# A nanobody against a Nocardiopsis DUF3168 protein

The nanobody covered a patch of the DUF3168 domain-containing protein from Nocardiopsis where a short loop ran beside a helix. The loop offered a leucine, a proline and a glutamate, while the helix presented two alanines flanked by charged residues. The structures and binding effects described here were all computed rather than measured, and may be mistaken.

Target sequence: MTVLDPSCPNLLATVISWHTQELPEVRAVTKNPATGQFKQAMPLVRFRPSPGGTSTWAGDTTTLLDVDWYDTSDDVLWASVRATTTVLERLAARHHAGLLVDDCAVHMVPGAAPYEDESVVRAFGVFRVTTRS

Starting nanobody: QVQLQESGGGLVQAGGSLRLSCAVSGITSSGYANYWYRQAPGKQRELVAIIFIQGITFYADSAKGRFTISRDNTKNTVYLQMDNLKPEDTAVYYCNAGYYLDSYWGQGTQVTVSS

In silico complex, binder last:
Amino acid sequence: MTVLDPSCPNLLATVISWHTQELPEVRAVTKNPATGQFKQAMPLVRFRPSPGGTSTWAGDTTTLLDVDWYDTSDDVLWASVRATTTVLERLAARHHAGLLVDDCAVHMVPGAAPYEDESVVRAFGVFRVTTRS
Amino acid sequence: QVQLQESGGGLVQAGGSLRLSCAVSGITSSGYANYWYRQAPGKQRELVAIIFIQGITFYADSAKGRFTISRDNTKNTVYLQMDNLKPEDTAVYYCNAGYYLDSYWGQGTQVTVSS
Repeated sequence: MTVLDPSCPNLLATVISWHTQELPEVRAVTKNPATGQFKQAMPLVRFRPSPGGTSTWAGDTTTLLDVDWYDTSDDVLWASVRATTTVLERLAARHHAGLLVDDCAVHMVPGAAPYEDESVVRAFGVFRVTTRS
Repeated sequence: QVQLQESGGGLVQAGGSLRLSCAVSGITSSGYANYWYRQAPGKQRELVAIIFIQGITFYADSAKGRFTISRDNTKNTVYLQMDNLKPEDTAVYYCNAGYYLDSYWGQGTQVTVSS
């Protein structure tokens, strides 16, 4: 049985679908909007597979997801980080969008991250998602 | 026309309780994230609490364990229950409804906590 690549659209589609359902006011994407629309899309969260962050054992696949948050307000940024964390942890032990998610938990605690535009605040963290097909 | 109108402020003794209300018209409040902010004289406005569209809540450290944000969809009203009030809670309290670029503010209600 072929193990799915961490860049598999199934996992990203599931996470974005769940996040959008549970926390629509924090826009979930895989690619940031163009520069002229970036701040209009905030609060924003971006999901990407971590390079080399997939492992498989006995039919379970564990994938590390890089998560970036962006906003223009520091207070709203950290509220968004905490809300996203809550929403993703609630995906654990659920079937959603055709995928059974056994676990979804913080792997690297979100922290402040630099961004070139001084008017934008950014946070970065990593989540570990365990799935079976 | 969108309007947010705070009420329920007033003078209260330390240790007491107040419930602030934010009556919303012109929009459905549950389609927005709802915020409470406060501003004491000479200080920057600070976030107190958020209730997100699906009901997830967030509280600033100064409010945790004492304040509760909630929403009554039948009355289109957002509340802030404030318990165990302290003199440092004295401020004008503002409600806000926000969703991306949409942001609507109330006029504010004064809360004064005496020793």

The binder's CDR2 spanned the target's Leu23 to Glu25 loop and the helical face bearing Ala79 and Ala83. CDR3 met the same loop and extended toward the target's Arg27, Gln40 and Ala41. Each design was compared with the template, meaning the best sequence up to that point.

## F58G

The binder's Phe58, in CDR2, lay against Ala79 and Arg82 on the target helix. Changing it to glycine was predicted to be very harmful. The nanobody could no longer be placed reliably, probably because the ring had supplied important packing, although glycine may also have loosened the backbone.

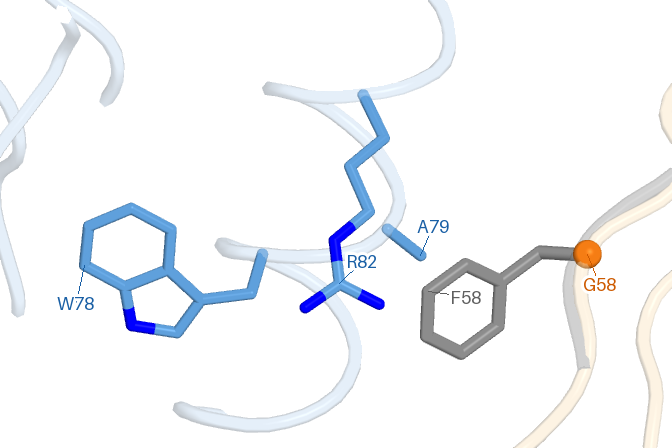
F58G laid onto the template's pose, with the old side chain gray, the new residue orange and the target's Trp78, Ala79 and Arg82 blue. In every panel, a dashed line is a polar contact in that particular model; the text counts only contacts that most of the models share.

## I56K

Further along the helix, the target's Ala83 and Arg90 touched the binder's Ile56, which was changed to lysine. The modelled interaction became much weaker, and no trustworthy arrangement emerged. Lysine presumably gave up compact hydrophobic packing while bringing a positive charge toward Arg90.

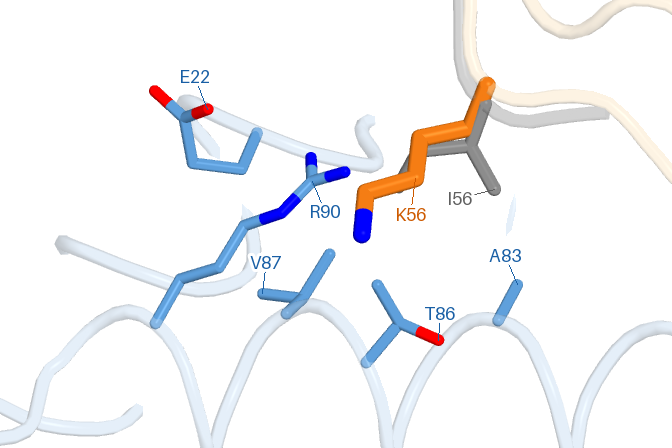
I56K placed on the template's pose, near the target's Ala83, Thr86, Val87 and Arg90.

## F52N

Asparagine replaced the binder's Phe52, whose ring bridged Leu23 and Glu25 in the target loop and Ala79 and Ala83 in the helix. This was expected to reduce affinity sharply. No dependable complex was obtained, but a small polar amide seemed ill suited to filling that largely nonpolar space.

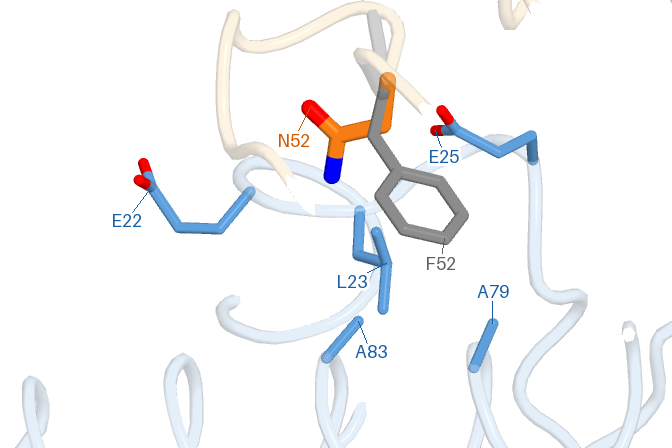
F52N overlaid on the template's pose, among the target's Leu23, Glu25, Ala79 and Ala83.

## F52K

The same bridging Phe52 was next changed to lysine. The modelled interface deteriorated badly, leaving the binding geometry uncertain. Any attraction to the target's Glu25 apparently could not repay the cost of losing the ring and burying a charge.

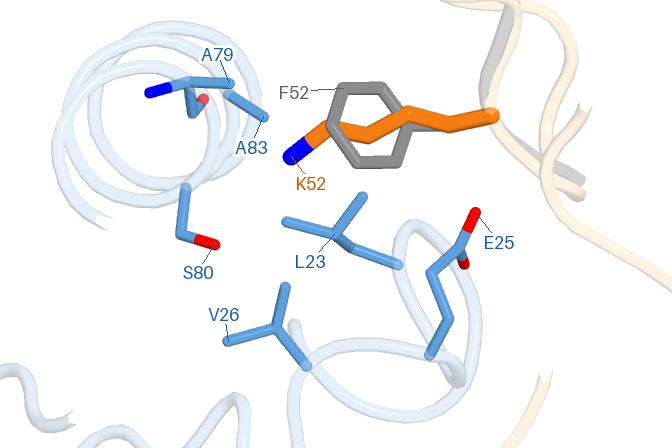
F52K set onto the template's pose, with the target's Leu23, Glu25, Ala79 and Ala83.

## I56N

This design put asparagine in place of the binder's Ile56, the neighbour of the target's Ala83 and Arg90. The change was predicted to be severely harmful and gave no credible placement. Since asparagine is neutral, charge alone was unlikely to explain the lysine result, and lost hydrophobic contact was the plausible common cause.

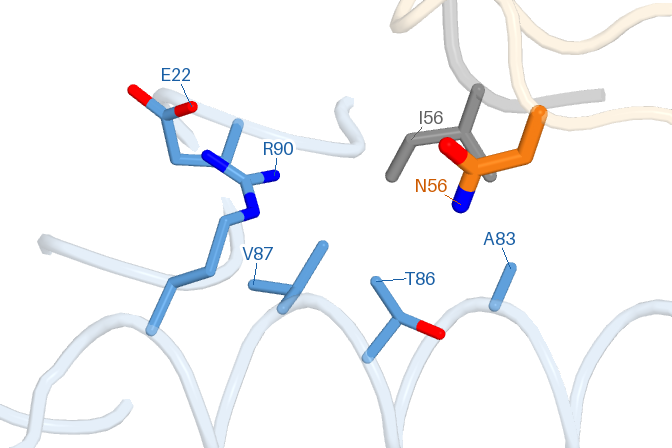
I56N beside the target's Ala83, Thr86, Val87 and Arg90.

## I53A

The binder's Ile53 rested on the target's Pro24 and Glu25 and made a backbone hydrogen bond to Glu25. Trimming it to alanine weakened the modelled interaction. The hydrogen bond survived, but the side-chain packing disappeared, which probably explained the loss. A new contact between the binder's Ile56 and the target's Thr86 did not compensate.

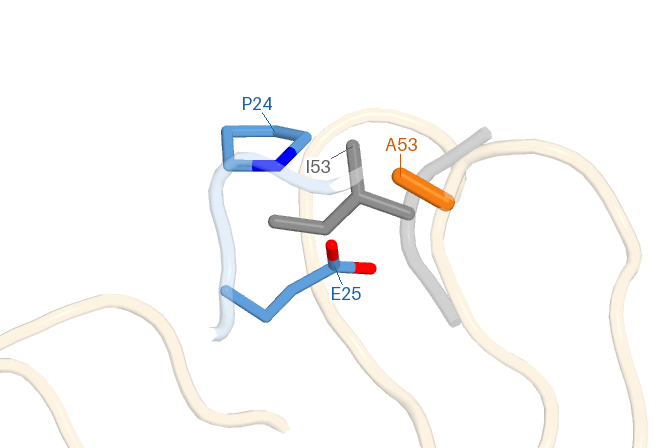
I53A next to the target's Pro24 and Glu25.

## F58Y

Tyrosine added a hydroxyl to the binder's Phe58, the ring lying over the target's Ala79 and Arg82. This was predicted to be helpful, and the design became the template. Tyr58 touched the same residues without a new hydrogen bond, so the contacts did not explain the gain. Perhaps a polar tip suited the charged surroundings.

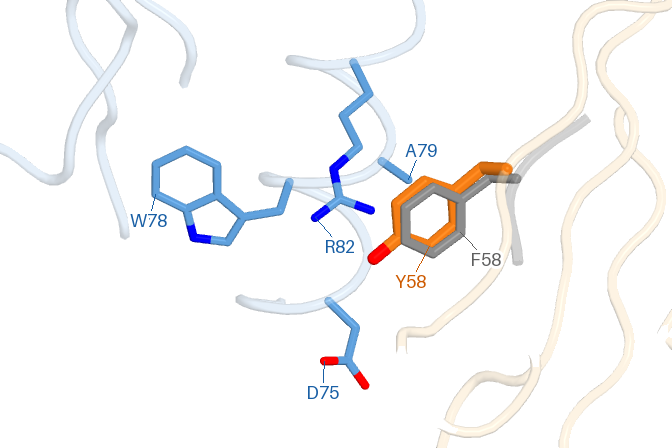
F58Y with Asp75, Trp78, Ala79 and Arg82 of the target helix.

## I53R

With Tyr58 in place, arginine replaced the binder's Ile53, which had covered the target's Pro24 and Glu25. Expected affinity fell steeply, and no reliable binding mode was found. Despite the nearby glutamate, this position seemed to want moderate hydrophobic bulk, with alanine offering too little and arginine being too long and polar.

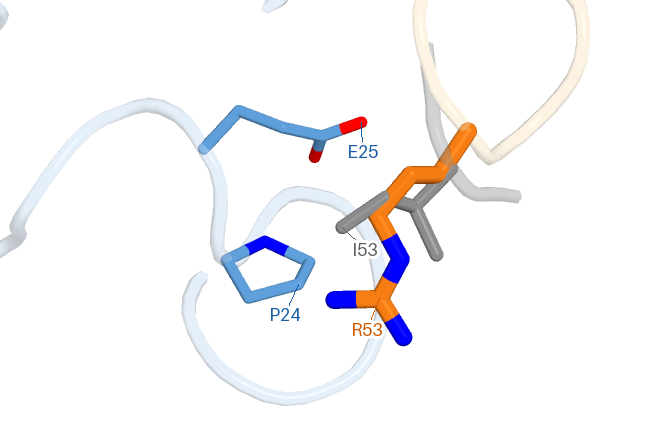
I53R at the target's Pro24 and Glu25.

## Y58W

The binder's Tyr58, against the target's Ala79 and Arg82, was enlarged to tryptophan. The change was predicted to be harmless but offered no clear advantage, so tyrosine stayed. The indole kept both contacts, suggesting that this site accepted various aromatic faces without rewarding extra size.

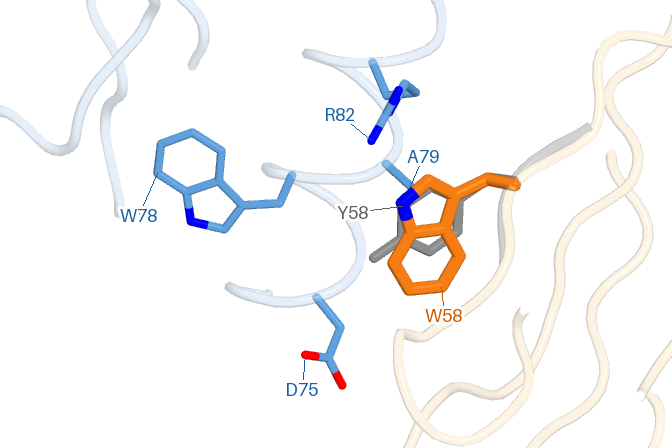
Y58W alongside the target's Asp75, Trp78, Ala79 and Arg82.

## Y100K

In the template's CDR3, Tyr100 hydrogen-bonded to the target backbone at Pro24 and Arg27 and leaned on Glu25 and Arg27. With lysine there, the modelled interaction was far weaker. Lys100 found no lasting partner, and the binder's Tyr58 traded its contact with the target's Arg82 for one with Trp78. A flexible cation probably could not reproduce tyrosine's packing and hydrogen bonding, particularly near Arg27.

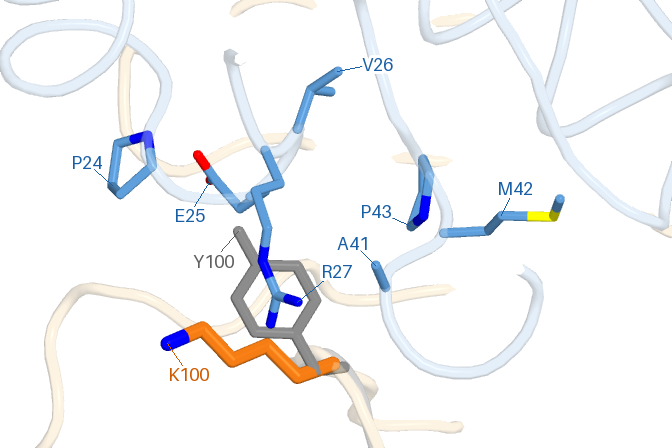
Y100K with the target's Pro24, Glu25, Arg27, Met42 and Pro43.

## F52Y

The binder's Phe52, between the target's Leu23 and Glu25 on one side and Ala79 and Ala83 on the other, became tyrosine. The modelled interface improved, and this change joined F58Y in the template. The ring still met Leu23, Glu25 and Ala83, and Tyr52 now hydrogen-bonded to the backbone of Ala79. Unlike asparagine or lysine, tyrosine seemed to add a polar contact while preserving the aromatic bridge.

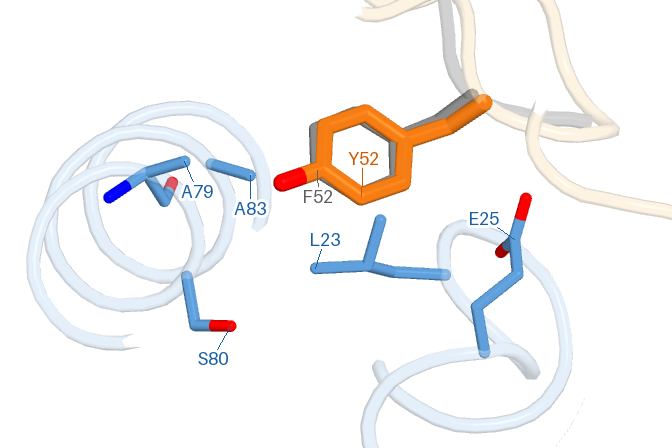
F52Y amid the target's Leu23, Glu25, Ala79, Ser80 and Ala83.

## I56Y

Tyrosine was then tried in place of the binder's Ile56, which in this template touched only the target's Ala83. A large loss of affinity was predicted, with no convincing structure for the complex. The ring may have been too bulky so close to the helix. Together with lysine and asparagine, it pointed to a need for a compact nonpolar side chain.

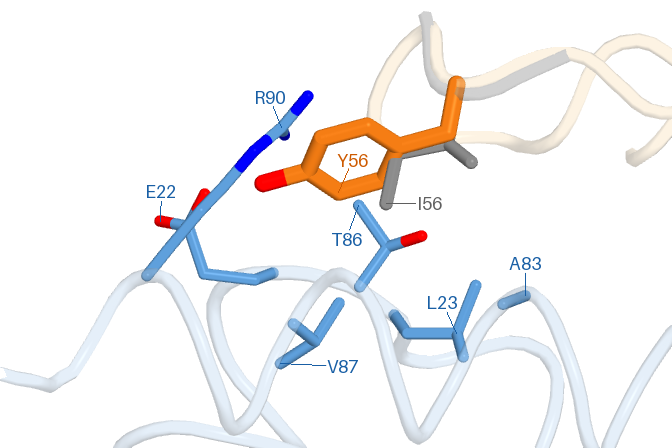
I56Y superimposed on the template's pose, near the target's Glu22, Leu23, Ala83 and Arg90.

## T28L

The binder's Thr28, in CDR1, had no consistent contact with the target and was changed to leucine. This was expected to reduce affinity, and threonine was retained. Leu28 did not engage the target either, but other contacts shifted. The binder's Ile56 and Tyr100 picked up the target's Thr86 and Ala41, respectively, while its Leu47 lost a backbone hydrogen bond to the target's Asp75. The target's Arg82 also parted from the binder's Tyr58 and Lys64. The cause was presumably indirect and remained unclear.

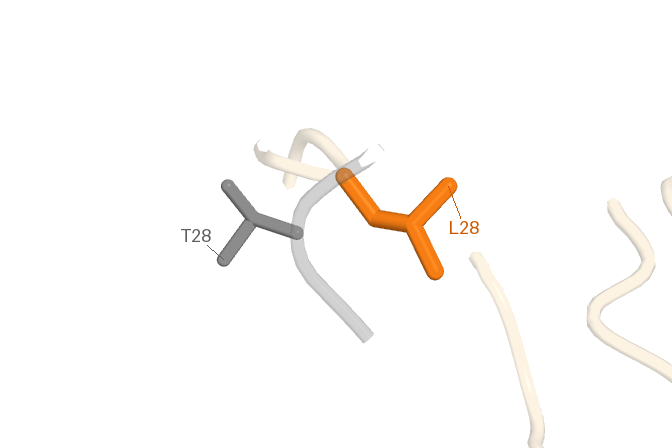
T28L, with no target residue near enough to be drawn.

## Y100R

Arginine replaced the binder's Tyr100, which now lay against the target's Arg27 and hydrogen-bonded to the backbone of Pro24. The modelled interface deteriorated greatly. Arg100 made no persistent contact, the binder's Leu47 lost its hydrogen bond to the target's Asp75, and Tyr58 left the target's Arg82. Added packing of the binder's Tyr52 and Ile56 against the target's Ala79 and Thr86 did not offset this. As with lysine, losing the ring and placing a cation near Arg27 were the likely problems.

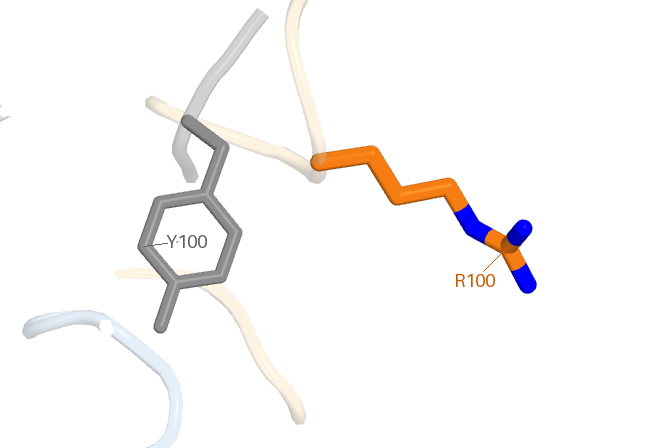
Y100R with the template laid onto the new pose and no target residue within drawing distance.

## T57L

The binder's Thr57 sat between two contacting CDR2 residues without itself holding onto the target. Changing it to leucine was expected to enhance affinity, and the change was kept. Leu57 likewise had no stable target partner, but the binder's Tyr100 regained its hydrogen bond to the target's Arg27 backbone and reached Met42 and Pro43. Leucine may have adjusted how the nanobody sat, although no direct contact accounted for the gain.

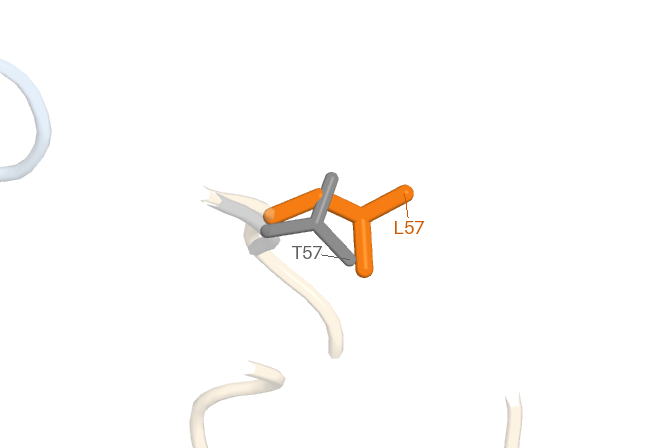
T57L, with no target residue close enough to appear.

## F52Y, T57L and F58Y together

The best design overall carried these three CDR2 changes. Its modelled interaction was much stronger than that of the starting nanobody, and its interface was predicted with confidence.

Final nanobody: QVQLQESGGGLVQAGGSLRLSCAVSGITSSGYANYWYRQAPGKQRELVAIIYIQGILYYADSAKGRFTISRDNTKNTVYLQMDNLKPEDTAVYYCNAGYYLDSYWGQGTQVTVSS

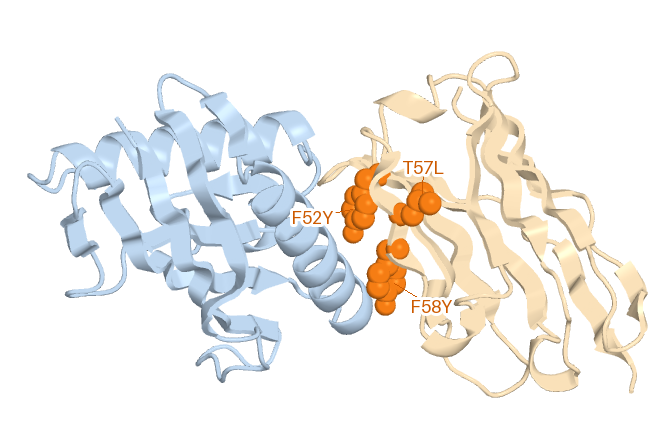
The whole final complex, with the target pale blue, the binder pale orange and the side chains from F52Y, T57L and F58Y as orange spheres.

## What this target wanted from a binder

The predictions favored aromatic rings at binder positions 52 and 58, the first bridging the target's loop and helix and the second covering its Ala79 and Arg82. Tyrosine did best at 52, although its hydrogen bond to Ala79 was absent from the final model and so remained a tentative explanation. At 58, tyrosine and tryptophan fared about equally. Isoleucine was preferred at binder position 53, over the target's Pro24 and Glu25, and at 56, against its Ala83. In CDR3, the models favored keeping Tyr100 for its packing and its hydrogen bonds to the target backbone.

The predictions argued against stripping these side chains down, putting a bulky ring at 56, or introducing positive charge at 52, 53, 56 or 100, even with target glutamates nearby. Positions outside the contact surface had to be judged individually, since leucine was predicted to help at binder position 57 and to harm at 28.